Mutating a nanobody against a MoaD/ThiS family protein

The target is a bacterial protein of the MoaD/ThiS family, whose members are small sulfur carriers with a ubiquitin-like fold.

Target sequence: MPAVRVVLRGEFKRLAGGKGELTIDLPEGGTAQMLLERVAPLCGSAFAAKVLTHDGRIMHGVSIFLNGRELDTGGTLPSRTVIPGGQVEIMRLSAS

Starting nanobody: QVQLVESGGGLVQAGGSLRLSCAASGRTSRIYAMGWFRQAPGKERESVAAIKWSSGSTHYADSVKGRFTISRDNSKNTVYLQMNSLKPEDTAVYYCAALVEDPDDSDGLREYWGQGTQVTVSS

Predicted structure:
Amino acid sequence: MPAVRVVLRGEFKRLAGGKGELTIDLPEGGTAQMLLERVAPLCGSAFAAKVLTHDGRIMHGVSIFLNGRELDTGGTLPSRTVIPGGQVEIMRLSAS
Amino acid sequence: QVQLVESGGGLVQAGGSLRLSCAASGRTSRIYAMGWFRQAPGKERESVAAIKWSSGSTHYADSVKGRFTISRDNSKNTVYLQMNSLKPEDTAVYYCAALVEDPDDSDGLREYWGQGTQVTVSS
């Protein structure tokens, strides 16, 4: 089955103890929200607090790229974007 | 190849307790973290608790804080979930998950899942 390669950049890599890549088996129809809900608790509370709110929504300032394209462009919320496979990069959004 | 085997599920009355175990075996290089997720019928799988292997640091879902405790036994590659003060809302299939270092890339982690164990809390 195609796996999702999750790439952690910058502070997220540091919060994960220097681990920059995770291979995650996401069910068909799985979304970026589901992906982060699987990954964040396993990377620890400090990581989780920077990625998800206490009620589980993706934090402001978290940028997510699917195969090099940022998910929140064009009006589609990252939380609802289906991840069919490939590479997902997670990093801190810089203000312009 | 890593296998995760859960045990300890069952039927229990509300207010009761259960202890889940999950043992990792196979070609493990180094476990990074293990945890418990659950899925009730008609709901999405949600995290319950997780533990970082080297530090022992824990993470809990708000819904289980104060009632559930995750712990580990490093020598047996085993994680435990002590579930106290169980409520009917805790009824679900409980899944063990692990992030394990990739033997070919020490910066990489691979996710593994167990088959799940049913927990049913009757009122």

The site combines a strand and its preceding loop, from target Lys19 to Asp25, with a helix bearing Arg38, Pro41 and Leu42. The binder's CDR3 runs along the strand, while its CDR1, CDR2 and framework meet the helix. Numbering is sequential along each chain, not an antibody scheme. All structures and effects here come from computation, not from an assay.

Each step mutates the current lead, initially the starting nanobody. With the first mutation, Ala50Met in CDR2, the binder is predicted to bind far less tightly. Ala50 rests against target Pro41 and Leu42, and the variant yields no reliable pose. Methionine is probably too long for this spot, so alanine stays.

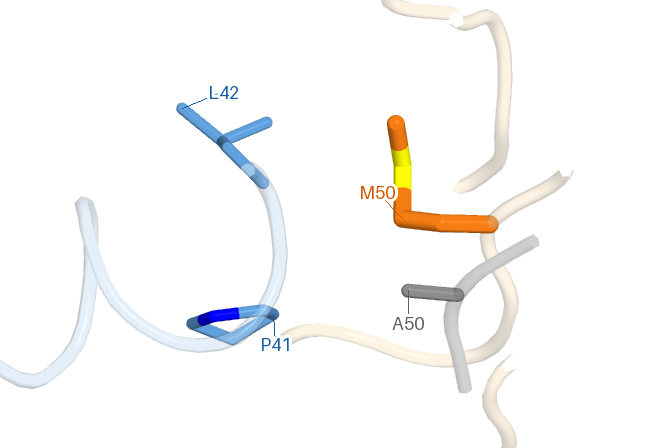
Ala50Met beside target Pro41 and Leu42, with the old side chain gray, the new one orange and target residues blue. Dashes in these pictures mark polar contacts in a single prediction; a bond that most other predictions lack is treated as absent in the text.

For the Ala33Ser variant in CDR1, we'd expect stronger binding than the current lead's. Serine keeps alanine's contact with target Leu42 and adds a hydrogen bond to that residue's backbone. This bond, gained with little extra bulk, plausibly outweighs the loss of another between binder Thr58 and target Ser45. The variant becomes the current lead.

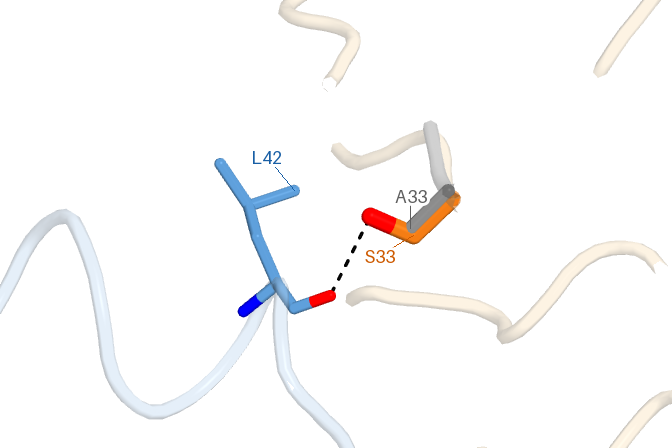
Ala33Ser beside target Leu42.

In the Leu109Gly variant, the modelled interaction is greatly weakened. This CDR3 leucine lies against target Lys19 and Leu22 while its backbone hydrogen-bonds to those of Glu21 and Thr23. The variant cannot be placed with confidence, perhaps because glycine both removes the packing and loosens the loop. Leucine is retained.

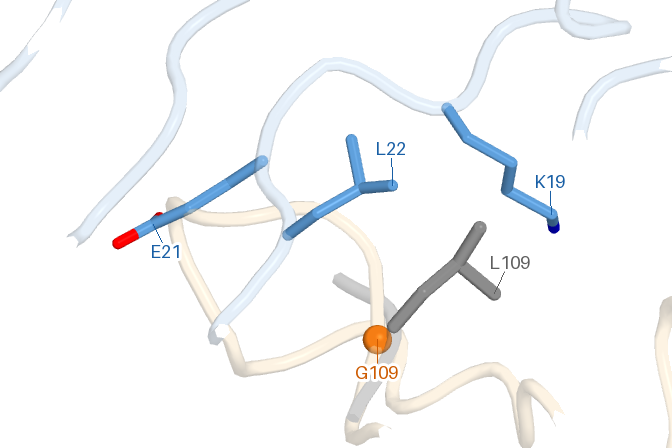
Leu109Gly laid onto the earlier design's pose, with target Lys19, Glu21 and Leu22.

Mutation Leu99Tyr, also in CDR3, lowers predicted binding. Leu99 touches target Leu22 and Leu42, bridging strand and helix. With tyrosine the binder adopts a different pose, in which the new residue meets target Phe65, Glu70 and Leu93 and hydrogen-bonds to Glu70. The larger, more polar side chain seems ill suited to the original site, and the mutation is dropped.

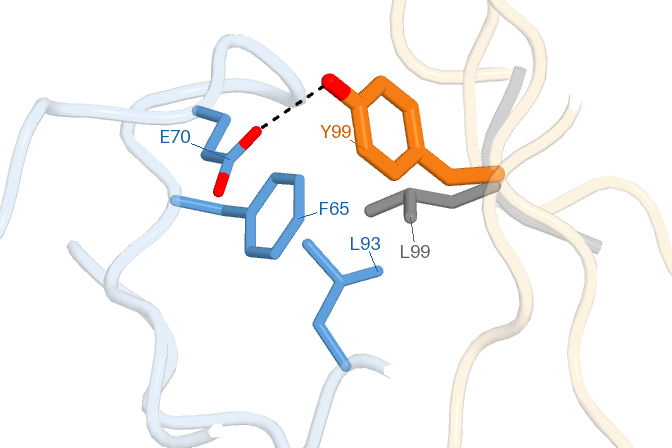
Leu99Tyr with the old binder laid onto the new pose, near target Phe65, Glu70 and Leu93.

With Tyr32Ile in CDR1, the binder appears in the prediction to hold the target much less tightly. Tyr32 hydrogen-bonds to the backbone of target Ala16 and leans on Ala16 and Lys19. Isoleucine has neither the ring nor the hydroxyl, and no dependable pose emerges. The lead keeps tyrosine.

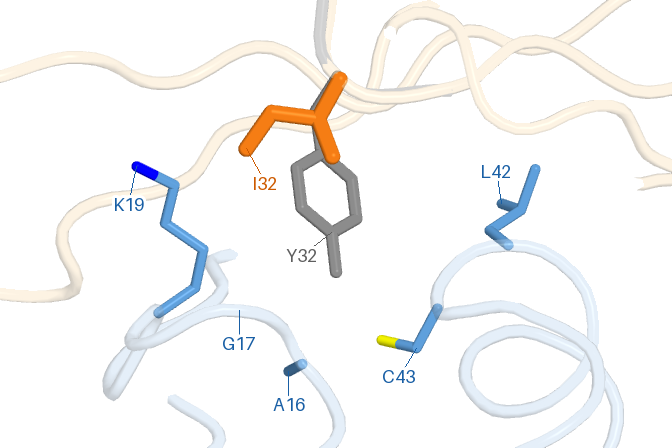
Tyr32Ile laid onto the earlier design's pose, with target Ala16, Lys19 and nearby residues.

For the Tyr32Leu variant, we'd expect binding far weaker than the current lead's. Again there is no trustworthy pose, and tyrosine stays. Two differently branched aliphatic residues fare alike, suggesting that hydrophobicity alone is not enough. The position may need tyrosine's reach, ring or hydroxyl, which these mutations do not separate.

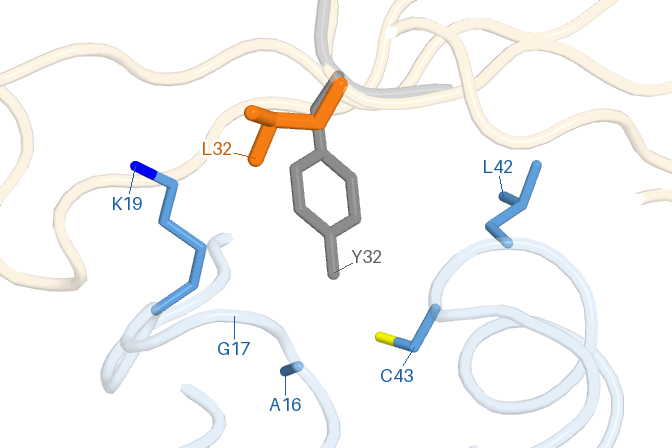
Tyr32Leu laid onto the earlier design's pose, with target Ala16, Lys19 and nearby residues.

In the Gly35Ser variant, the computed interaction is sharply weakened. Binder Gly35, in CDR1, only grazes target Leu42, yet serine leaves the complex without a convincing pose. So slight a contact does not explain the loss, though there may be no room for a side chain. Glycine is kept.

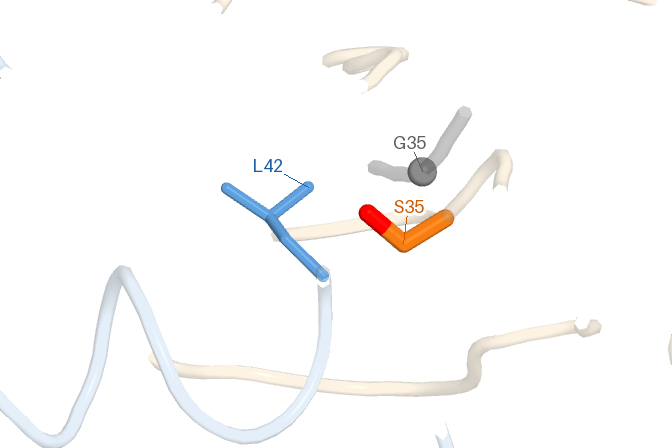
Gly35Ser near target Leu42.

Mutation Gly108Ala in CDR3 improves predicted binding. Glycine hardly reaches target Glu21, whereas alanine's methyl group sits against it and may also stiffen the loop. Elsewhere, binder Thr58 and His59 gain hydrogen bonds to target Ser45, while binder Glu111 loses its salt bridge to target Arg38, so the benefit need not be purely local. This variant, carrying Ser33 and Ala108, is now the current lead.

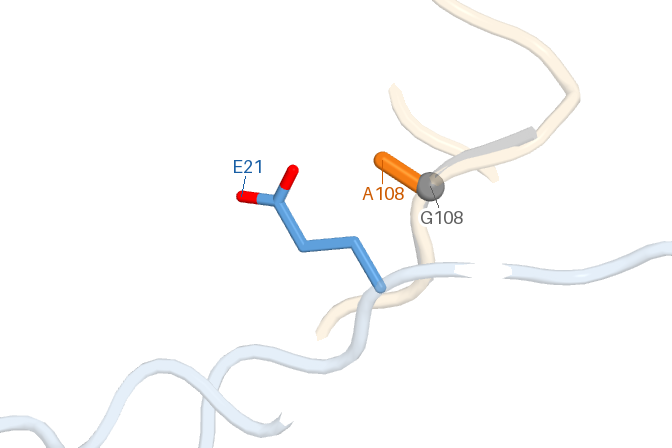
Gly108Ala beside target Glu21.

With His59Trp in CDR2, the binder is predicted to bind about as tightly as before. Tryptophan keeps histidine's packing against target Pro41 and Ser45 but gives up the hydrogen bond to Ser45. Binder Glu44 gains contact with target Met34, while binder Lys52, Thr58 and Arg110 lose contacts. The changes seem to balance, and histidine remains.

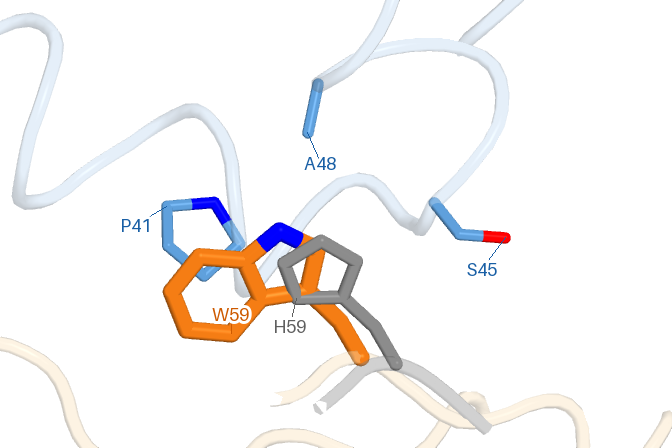
His59Trp near target Pro41, Ser45 and Ala48.

For the Asp107Met variant in CDR3, we'd expect binding on par with the current lead's. Aspartate forms backbone-to-backbone hydrogen bonds with target Gly20 and Glu21, and methionine keeps the one to Gly20. A bond between binder Asp62 and target His54 also disappears. The position seems to work through its main chain, and the lead is unchanged.

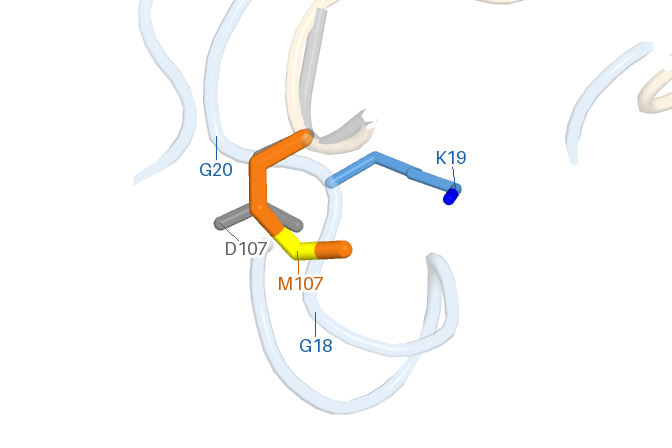
Asp107Met near target Gly18, Lys19 and Gly20.

In the His59Asn variant, the modelled strength of the interaction is preserved. Asparagine trades histidine's contacts for a hydrogen bond to the backbone of target Pro41, and binder Thr58 loses its bond to target Ser45. The mutation is not adopted, but with both larger and smaller residues tolerated, position 59 looks permissive.

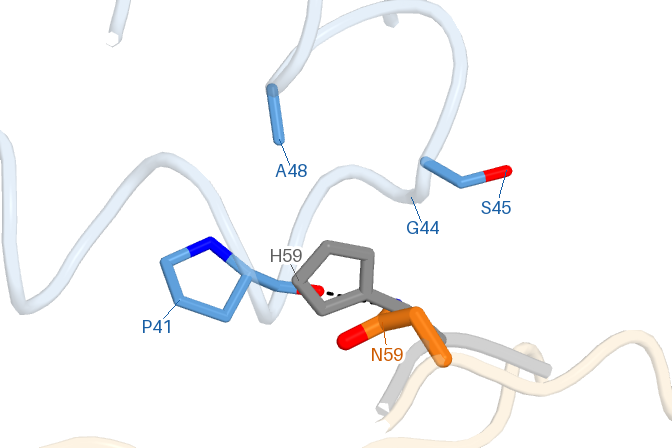
His59Asn near target Pro41, Gly44, Ser45 and Ala48.

Mutation Asp107Leu leaves predicted binding about the same. Like methionine, leucine keeps the backbone bond to target Gly20, loses the one to Glu21 and adds no packing. Aspartate stays, although its charge apparently matters little.

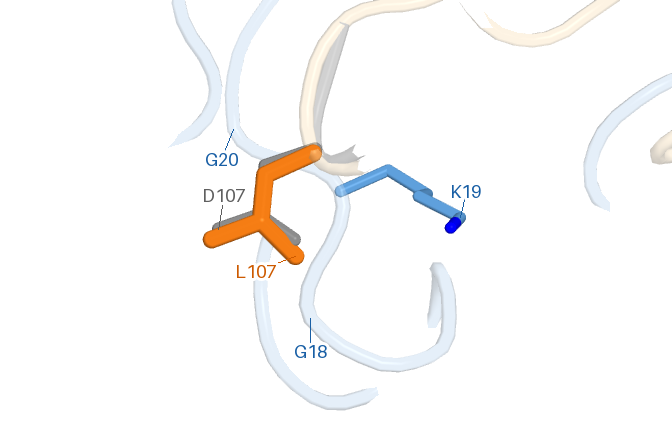
Asp107Leu near target Gly18, Lys19 and Gly20.

With Gly35Met, the binder is predicted to bind far less tightly. Glycine's faint contact with target Leu42 gives way to no credible pose at all. A small polar residue and a long hydrophobic one have now had the same effect, which points to limited space or a backbone that needs glycine. The lead retains it.

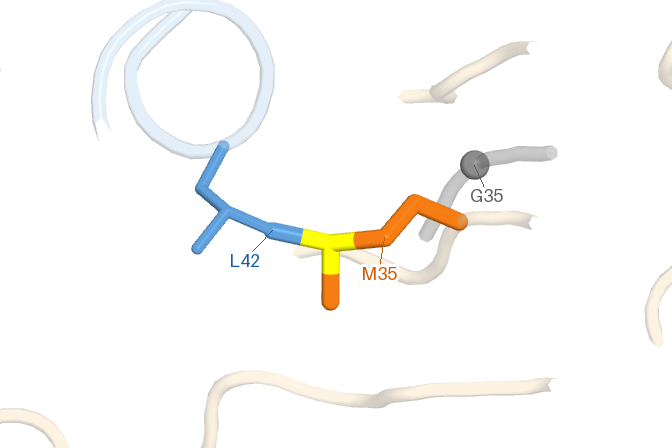
Gly35Met near target Leu42.

For the Leu109Ala variant, we'd expect weaker binding than the current lead's. The backbone bonds to target Glu21 and Thr23 survive, but the packing on Lys19 and Leu22 goes. Binder Leu99 also loses touch with target Leu22, as does binder Lys52 with target Gly44. Read alongside the glycine variant, this suggests that alanine can support the strand pairing while leucine's bulk adds to it. Leucine stays.

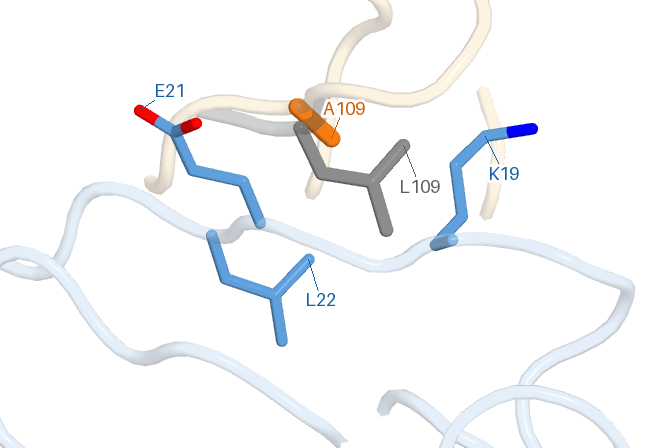
Leu109Ala beside target Lys19, Glu21 and Leu22.

In the Glu111Leu variant, the computed interaction is strengthened. Both CDR3 residues make a backbone bond with target Thr23 and lie against Ile24, so the contacts alone do not explain the gain. Glutamate had already lost its salt bridge to target Arg38, and leucine is plausibly a better neighbour for the nonpolar Ile24. This variant takes over as the current lead.

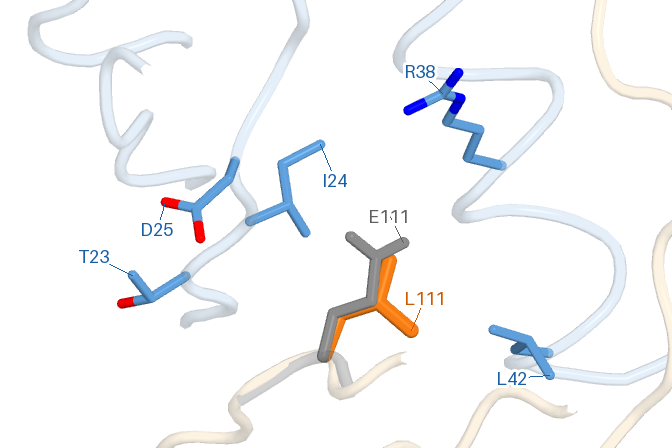
Glu111Leu near target Thr23, Ile24, Asp25, Arg38 and Leu42.

Mutation Leu99Asp greatly lowers predicted binding. It puts a charge where leucine touches target Leu22 and Leu42, and no reliable pose results. Together with the tyrosine variant, this suggests a need for a nonpolar side chain of moderate size. The mutation is discarded.

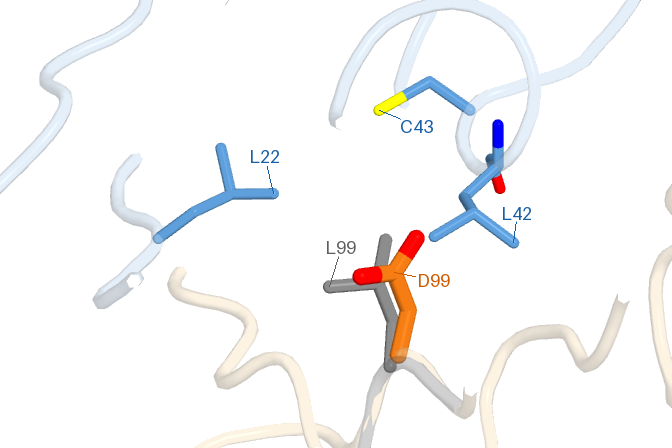
Leu99Asp laid onto the earlier design's pose, with target Leu22, Leu42 and Cys43.

The best design overall carries Ala33Ser, Gly108Ala and Glu111Leu. It is predicted to bind far better than the starting nanobody, with a confidently modelled interface.

Final sequence: QVQLVESGGGLVQAGGSLRLSCAASGRTSRIYSMGWFRQAPGKERESVAAIKWSSGSTHYADSVKGRFTISRDNSKNTVYLQMNSLKPEDTAVYYCAALVEDPDDSDALRLYWGQGTQVTVSS

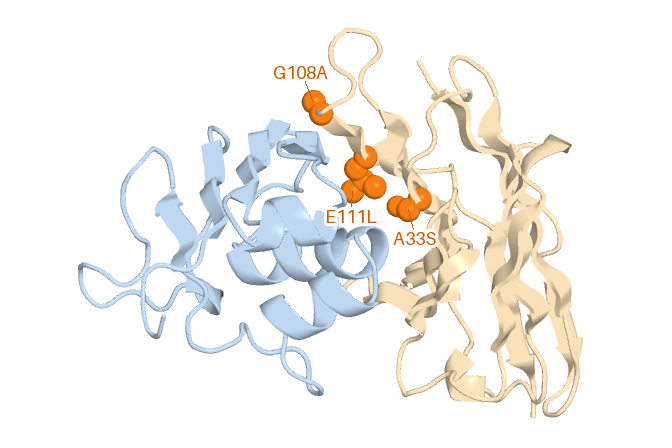
The final complex, with the target pale blue, the binder pale orange and the side chains that differ from the start as orange spheres.

Against this target, the predictions favor a CDR3 that pairs its backbone with target Gly20 through Thr23 and brings nonpolar side chains to the surface alongside. That means binder Leu99 against target Leu22 and Leu42, Leu109 against Lys19 and Leu22, Leu111 against Ile24, and Ala108 against Glu21. They also favor hydrogen bonds to the target's backbone, from binder Tyr32 to Ala16 and from Ser33 to Leu42.

Binder positions 59 and 107 tolerate the substitutions tried but gain nothing from them. The predictions argue against enlarging binder Gly35 or Ala50, shrinking Leu109, making Tyr32 aliphatic, or placing a charged or bulky polar residue at position 99.